Designing a minibinder for ribosomal protein uL24

The target was uL24, a protein of the large ribosomal subunit, here from the bacterial candidate phyla. The site spanned strands and loops where hydrophobic side chains lay among positively charged ones.

Target sequence: MRIKKGDNVRVMTGKDKGKEGKVARAMPSRGFVVIEGINVFKKHARPKRQGEKGEIIDVVRPLPASNVRILCPACGPTRIAMKMDGKNKSRICRKCGKAL

The starting binder, 94 residues long: GIKEEIKKIFEEAEKNPKVRKLFEEKKNKKIANAAFELLVKEGEKLKKESIEVFLFMSEQFLKILIVLLKEGGSEEDMKKAFEDMRRDFYKAIQ

The predicted pose of the binder on its target:
């Protein structure tokens, strides 16, 4: 998984398609990410009857990294390529080659 | 292991003195301990690659648990919230 914490990304599929946000957490073992303000669901802490007050909590679900693209400042949504410079690896925009 | 990681999640929440007091109340302590054991038991069943996602969703569940306890919720209410989180987790990793 080439997406990492702090990347700005656009959601490419699902209910949040077209939304952009910063990666708050990367989970490389399953290829999942958490994005600020994305995939947020409201839940009641307890079941409530109609008309009763209940506290609603925002909970965040992670989403597959394959559902997002990193934002290149020049190109917008792009794929990540890896540049090898001796022992060093860096991420570059596949479209324009600039550092990500 | 998974037990230590879940313990860290509870410890991080308890850095807030209000949360710590809430979890230490006699009734709530029993419920919080039951929640901890449910999370550990479920986490121990999981394949290694799913643990990161489970730990994140356990953090979200703990937010729910804190509010539930503030509202005077029961152990049964906690178990229902846990099953909801468990269902969401398995849906996420399919």
């Amino acid at each position: 998984m080439r997406i990492k914490k702090g990347d700005n990304v656009r959601v490419m599929t699902g209910k949040d398609k077209g939304k952009e946000g910063k990666v708050a957490r990367a989970m490389p073992s399953r290829g999942f990410v958490v994005i600020e303000g994305i995939n947020v669901f409201k839940k009641h802490a307890r079941p409530k009857r109609q008309g009763e007050k209940g506290e609603i909590i925002d909970v965040v679900r992670p989403l597959p990294a394959s559902n997002v693209r990193i934002l290149c400042p020049a190109c917008g949504p792009t794929r990540i390529a890896m540049k090898m410079d001796g022992k060093n690896k860096s991420r570059i925009c596949r479209k324009c080659g600039k550092a990500l | 292991g998974i037990k230590e990681e879940i313990k860290k999640i509870f410890e991080e929440a308890e850095k807030n003195p209000k949360v710590r007091k809430l979890f230490e109340e006699k009734k709530n302590k029993k419920i919080a301990n039951a929640a901890f054991e449910l999370l550990v038991k479920e986490g121990e069943k999981l394949k290694k690659e799913s643990i990161e996602v489970f730990l994140f969703m356990s953090e979200q569940f703990l937010k729910i648990l804190i509010v539930l306890l503030k509202e005077g919720g029961s152990e049964e209410d906690m178990k229902k919230a846990f099953e909801d989180m468990r269902r969401d987790f398995y849906k996420a990793i399919q």

All structures and outcomes were computed, so every effect on binding is a prediction rather than a measurement.

The binder initially met the target with its fourth and fifth helices. Helix 4 ran from target S29 and R30, across M27 and V60, to A45 and R46, while helix 5 formed salt bridges with target K43 and R61. A script chose the substitutions, and each trial was built on the running best and compared with it.

Trial 1 was E49->D/I64->V, both in helix 4. E49 had rested against target S29 and R30, and I64 against target A45, I57 and V59. The design was predicted to bind more tightly and became the running best. D49 kept its neighbours, adding a salt bridge to target R30 and a hydrogen bond from its backbone to S29. V64 no longer reached target V59, while binder M57 met target P62. The new charge pairing may explain the gain, but neither substitution was tried alone.

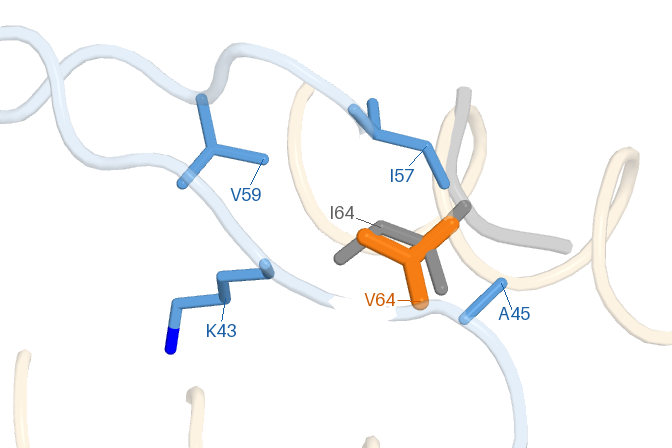
I64->V near target K43, A45, I57 and V59, with the old side chain gray, the new one orange and target residues blue. Each close-up shows one of several predicted models, with close polar atoms joined by dashes; some don't hold up in repeat predictions, and the text doesn't count them.

Trial 2 made A92->T in helix 5, where the alanine had only grazed target F32. Predicted binding was stronger, and the substitution was carried forward. T92 sat against F32, suggesting that the larger side chain filled space beside the aromatic ring.

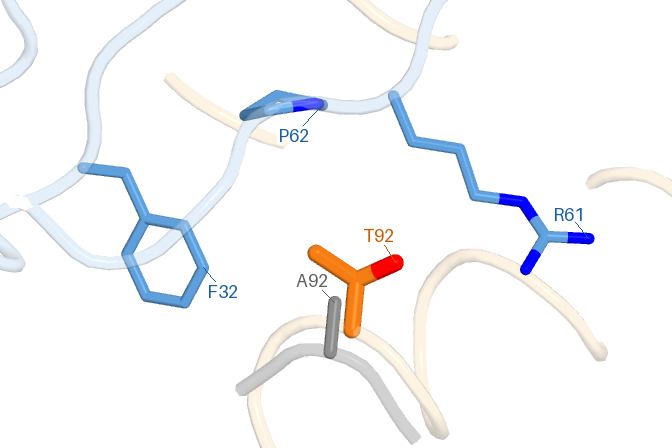
A92->T beside target F32, R61 and P62.

Trial 3 combined E71->Q/E83->L. In helix 4, E71 had hydrogen-bonded through its backbone to target R46 and also to the backbone of target E55, close to that residue's negative charge. E83, in helix 5, had no lasting partner. The pair was predicted to be tolerated, with no gain, so the running best stood. Q71 only brushed the target and L83 stayed clear. Relief of charge repulsion may have offset the lost hydrogen bonds.

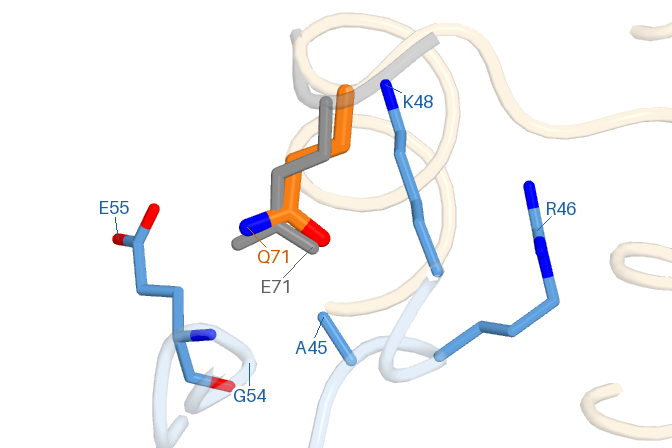
E71->Q among target A45, R46, K48, G54 and E55.

Trial 4, L68->V, shortened a helix 4 side chain that touched target A45. Predicted binding was about the same, and the leucine stayed. Valine still reached A45, so the extra length was apparently unnecessary.

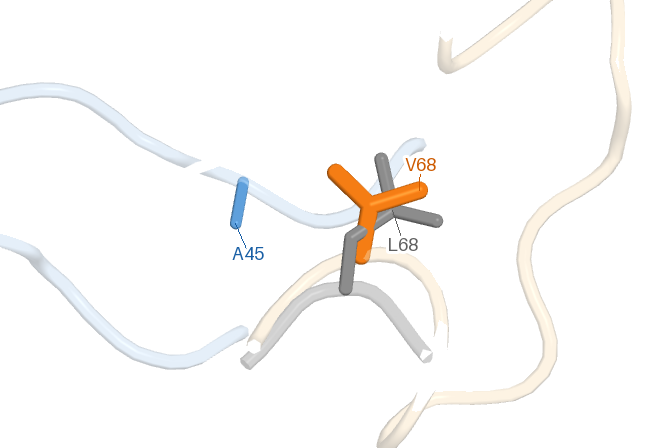
L68->V next to target A45.

Trial 5 was F56->L/E71->G. F56, in helix 4, had nestled among target R25, M27, V34, V60 and P62, while E71 bonded to target R46 and E55. The design was predicted to bind far more weakly and was dropped. L56 lost target V34, and binder V53 and M57 lost target M27 and P62, respectively. G71 made backbone hydrogen bonds with target K48 and R49. Leucine probably filled the hydrophobic patch less well than the ring, but glycine may also have loosened the helix end, and the effects could not be separated.

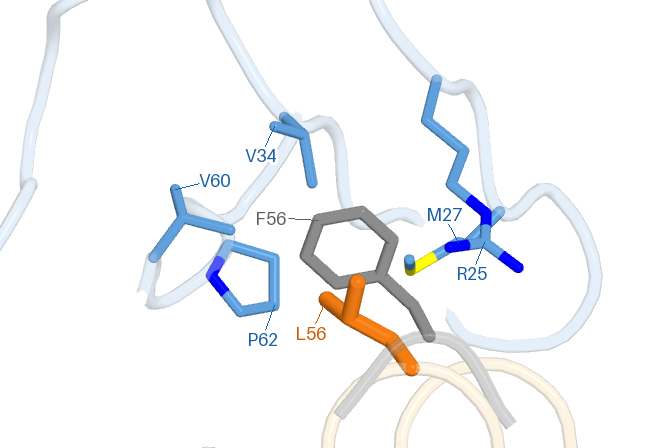
F56->L among target R25, M27, V34, V60 and P62.

Trial 6 paired E24->S/L68->V. E24, in helix 2, had no regular contact with the target, and L68 leaned on target A45. By the model, the design was about as likely to bind, and it was not kept. S24 remained off the interface and V68 again met A45, which would explain the lack of change.

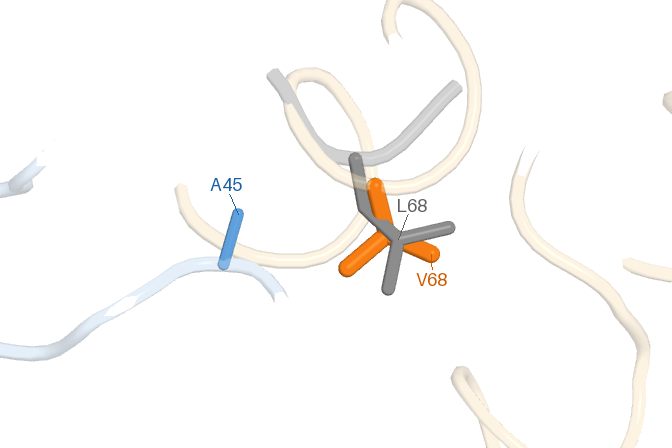
L68->V with target A45.

Trial 7, E59->A, replaced the helix 4 glutamate that formed a salt bridge with target R25. Predicted binding was weaker, so the glutamate stayed. A59 found no steady partner, and binder K63 lost its hydrogen bond to the backbone of target D58. The missing charge pair was the likeliest cause.

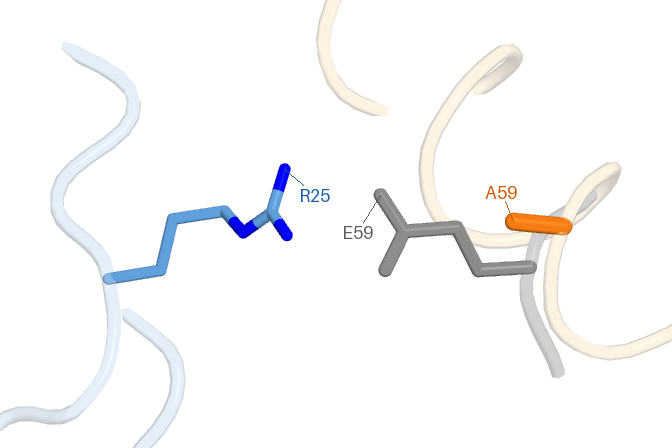
E59->A opposite target R25.

Trial 8 introduced E59->Y/T92->V, where E59 had paired with target R25 and T92 had touched target F32. The combination was predicted to be damaging and was discarded. Y59 made no lasting contact, whereas V92 kept F32 and also reached target R61. Given trial 7, the lost salt bridge was a plausible reason, though valine's own effect remained unknown.

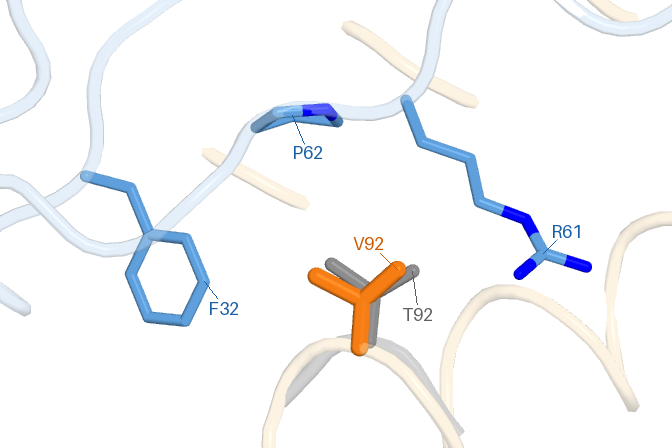
T92->V beside target F32, R61 and P62.

Trial 9 made E71->Q alone, at the position bonded to target R46 and E55. Predicted binding hardly moved, and the running best was unchanged. Q71 lay against target R46 and P47 and hydrogen-bonded to the R46 backbone, seemingly trading one set of loop contacts for a comparable one.

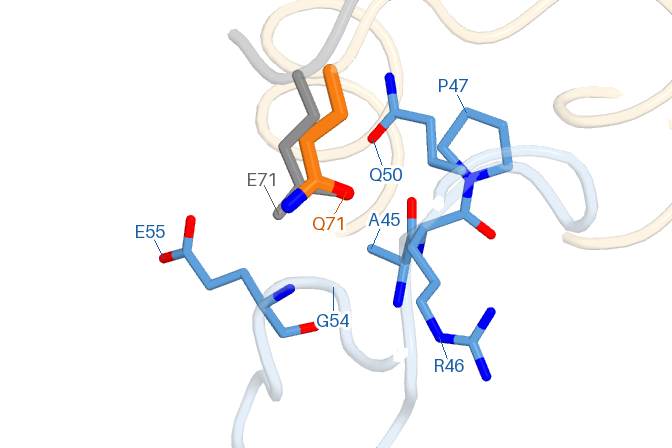
E71->Q near target A45, R46, P47, Q50, G54 and E55.

Trial 10 was D77->N in helix 5. In the running best, D77 formed a salt bridge with target R46 and touched P47. The substitution was predicted to be tolerated but was not adopted. The neutral N77 rested against R46 without the bridge, suggesting that this charge pair contributed little.

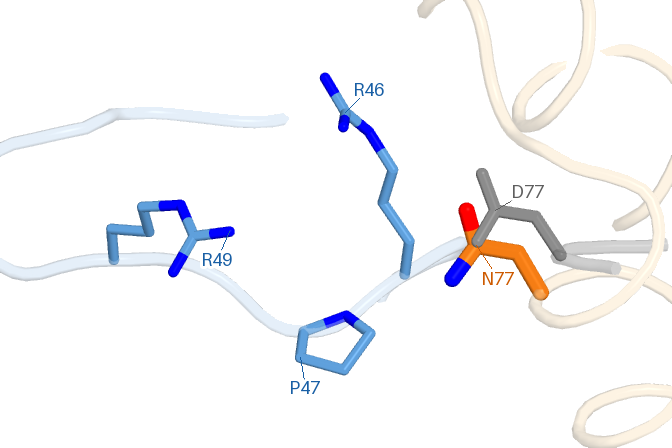
D77->N near target R46, P47 and R49.

Trial 11 brought K63->W/E71->I into helix 4. K63 had hydrogen-bonded to the backbone of target D58, and E71 to target R46 and E55. The design was less likely to bind, by the model, and was set aside. W63 merely skimmed target I57, and I71 lay against target A45, P47 and E55, while binder V64 and V67 both lost A45. Exchanging hydrogen bonds for hydrophobic bulk may have unsettled this end of the helix, but either substitution could have been responsible.

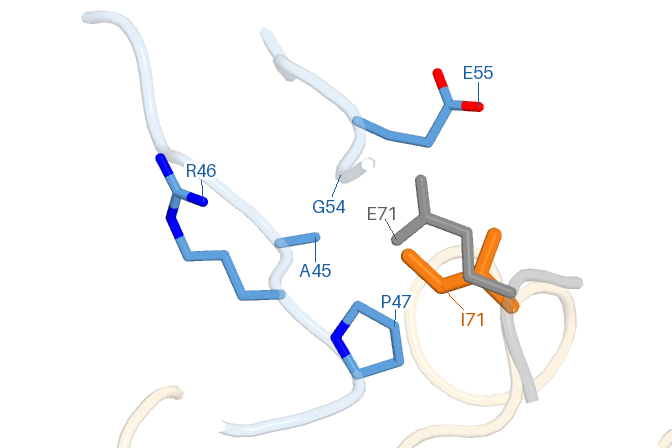
E71->I among target A45, R46, P47, G54 and E55.

Trial 12, K80->I, changed a helix 5 lysine lying against target P47. Predicted binding stayed level, and the lysine was retained. Isoleucine touched the same proline, probably offering a nonpolar surface much like the lysine's carbon chain.

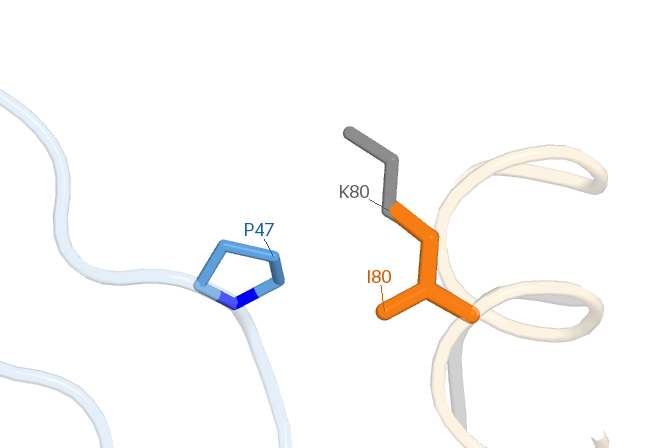
K80->I next to target P47.

Trial 13 made D77->E, lengthening the acid that met target R46 and P47. The design was predicted to bind about as tightly, leaving the running best in place. E77 kept the R46 salt bridge but not the P47 contact, and its longer reach appeared to add nothing overall.

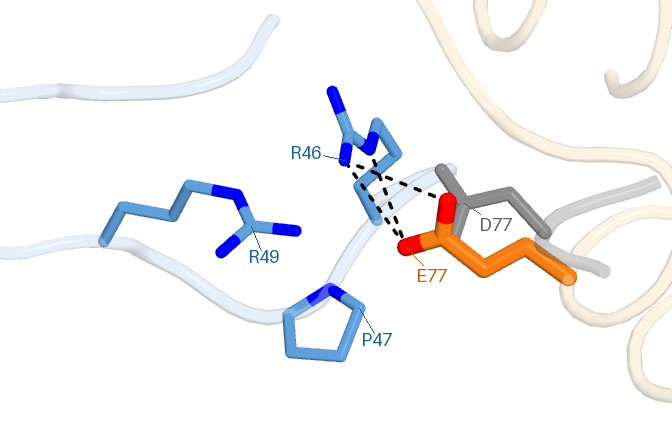
D77->E near target R46, P47 and R49.

Trial 14 was E52->S in helix 4. E52 had touched target M27 and hydrogen-bonded to the side chain and backbone of target S29. The change was predicted to be neutral and was not carried forward. S52 kept M27 but lost the S29 bonds, and the bridge between binder D49 and target R30 also disappeared. Binder V53 gained contact with R30, but the contacts did not clearly explain why the losses cost so little.

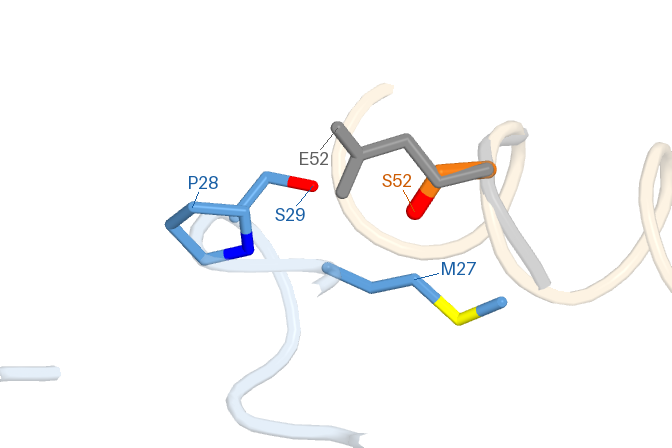
E52->S beside target M27, P28 and S29.

Trial 15 combined V67->A/K91->R. V67, in helix 4, had contacted target A45, E55 and I57, while K91, in helix 5, had no stable partner. Predicted binding was similar, and the running best held. A67 kept only I57, R91 stayed unengaged, and binder V64 lost target A45 and I57. Close packing here was perhaps of modest value.

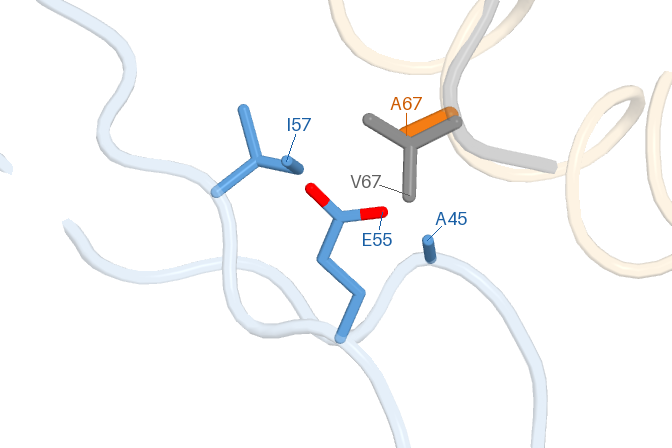
V67->A among target A45, E55 and I57.

Trial 16, E59->K, reversed the charge of the residue paired with target R25. The design was predicted to bind more weakly and was not kept. K59 placed a positive charge near the arginine, and binder Q60 no longer pressed against target V60. As with alanine and tyrosine, the lost salt bridge was the probable cause, here possibly joined by repulsion.

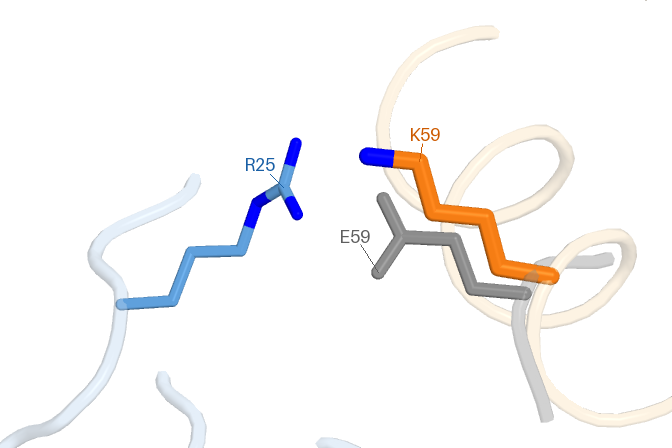
E59->K opposite target R25.

Trial 17 made G73->A in the loop between helices 4 and 5, where glycine had lightly brushed target R46. It was predicted to be tolerated, without displacing the running best. A73 made equally faint contact, so the added methyl group probably had little to act on.

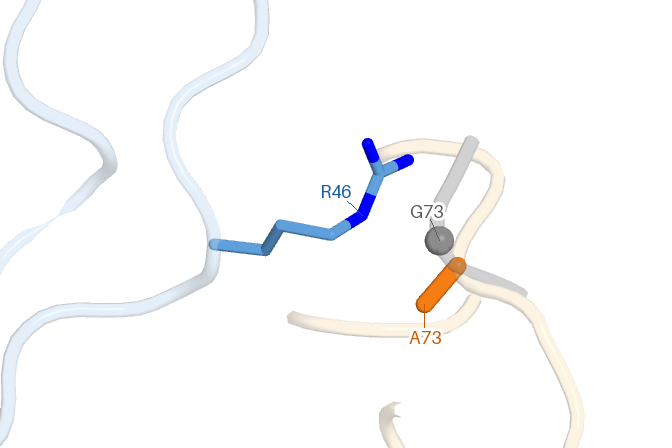
G73->A near target R46.

Trial 18 was D77->Q, again replacing the aspartate that met target R46 and P47. Predicted binding was essentially unchanged, and the aspartate stayed. Q77 touched P47 without a salt bridge, further suggesting that this position did not need a charge.

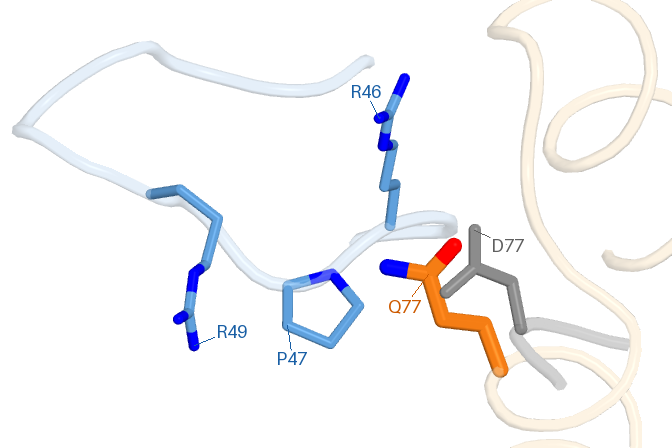
D77->Q near target R46, P47 and R49.

The best design overall came from trial 2 and carried E49->D/I64->V/A92->T. It was predicted to bind more tightly than the starting binder, and its interface was modelled with confidence.

Final sequence: GIKEEIKKIFEEAEKNPKVRKLFEEKKNKKIANAAFELLVKEGEKLKKDSIEVFLFMSEQFLKVLIVLLKEGGSEEDMKKAFEDMRRDFYKTIQ

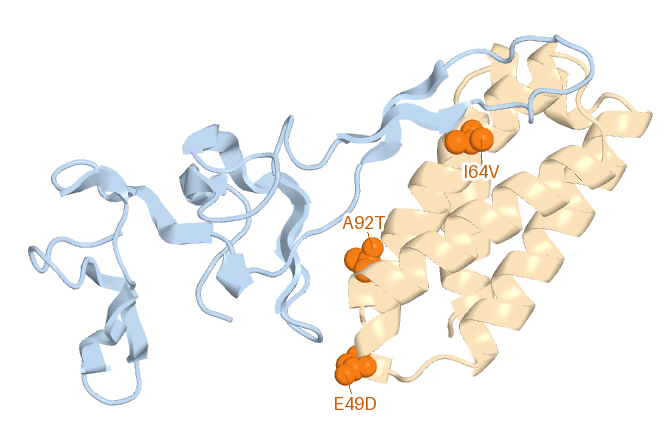
The final complex, with the target pale blue, the binder pale orange and the side chains from E49->D/I64->V/A92->T as orange spheres.

For this target, the predictions favored a helix with a hydrophobic centre and acids facing the nearby arginines. The clearest preference was for glutamate at binder position 59, opposite target R25. They also favored threonine over alanine at 92, against target F32, and probably a large aromatic side chain at 56, on the patch around target M27, V34, V60 and P62. Aspartate at 49 and valine at 64 were favored as a pair. Binder Q60 bonded to the backbone of target V60, and binder D84 and D88 paired with target K43, with D88 also reaching target R61, but these positions were never varied.

The predictions were more permissive around the target loop from A45 to P47, accepting valine at binder position 68, glutamine at 71, acids or amides at 77 and isoleucine at 80. They argued against removing or reversing the charge at 59. With less certainty about the individual substitutions, they also disfavored leucine at 56 together with glycine at 71, and bulky hydrophobic replacements for the hydrogen-bonding residues at 63 and 71.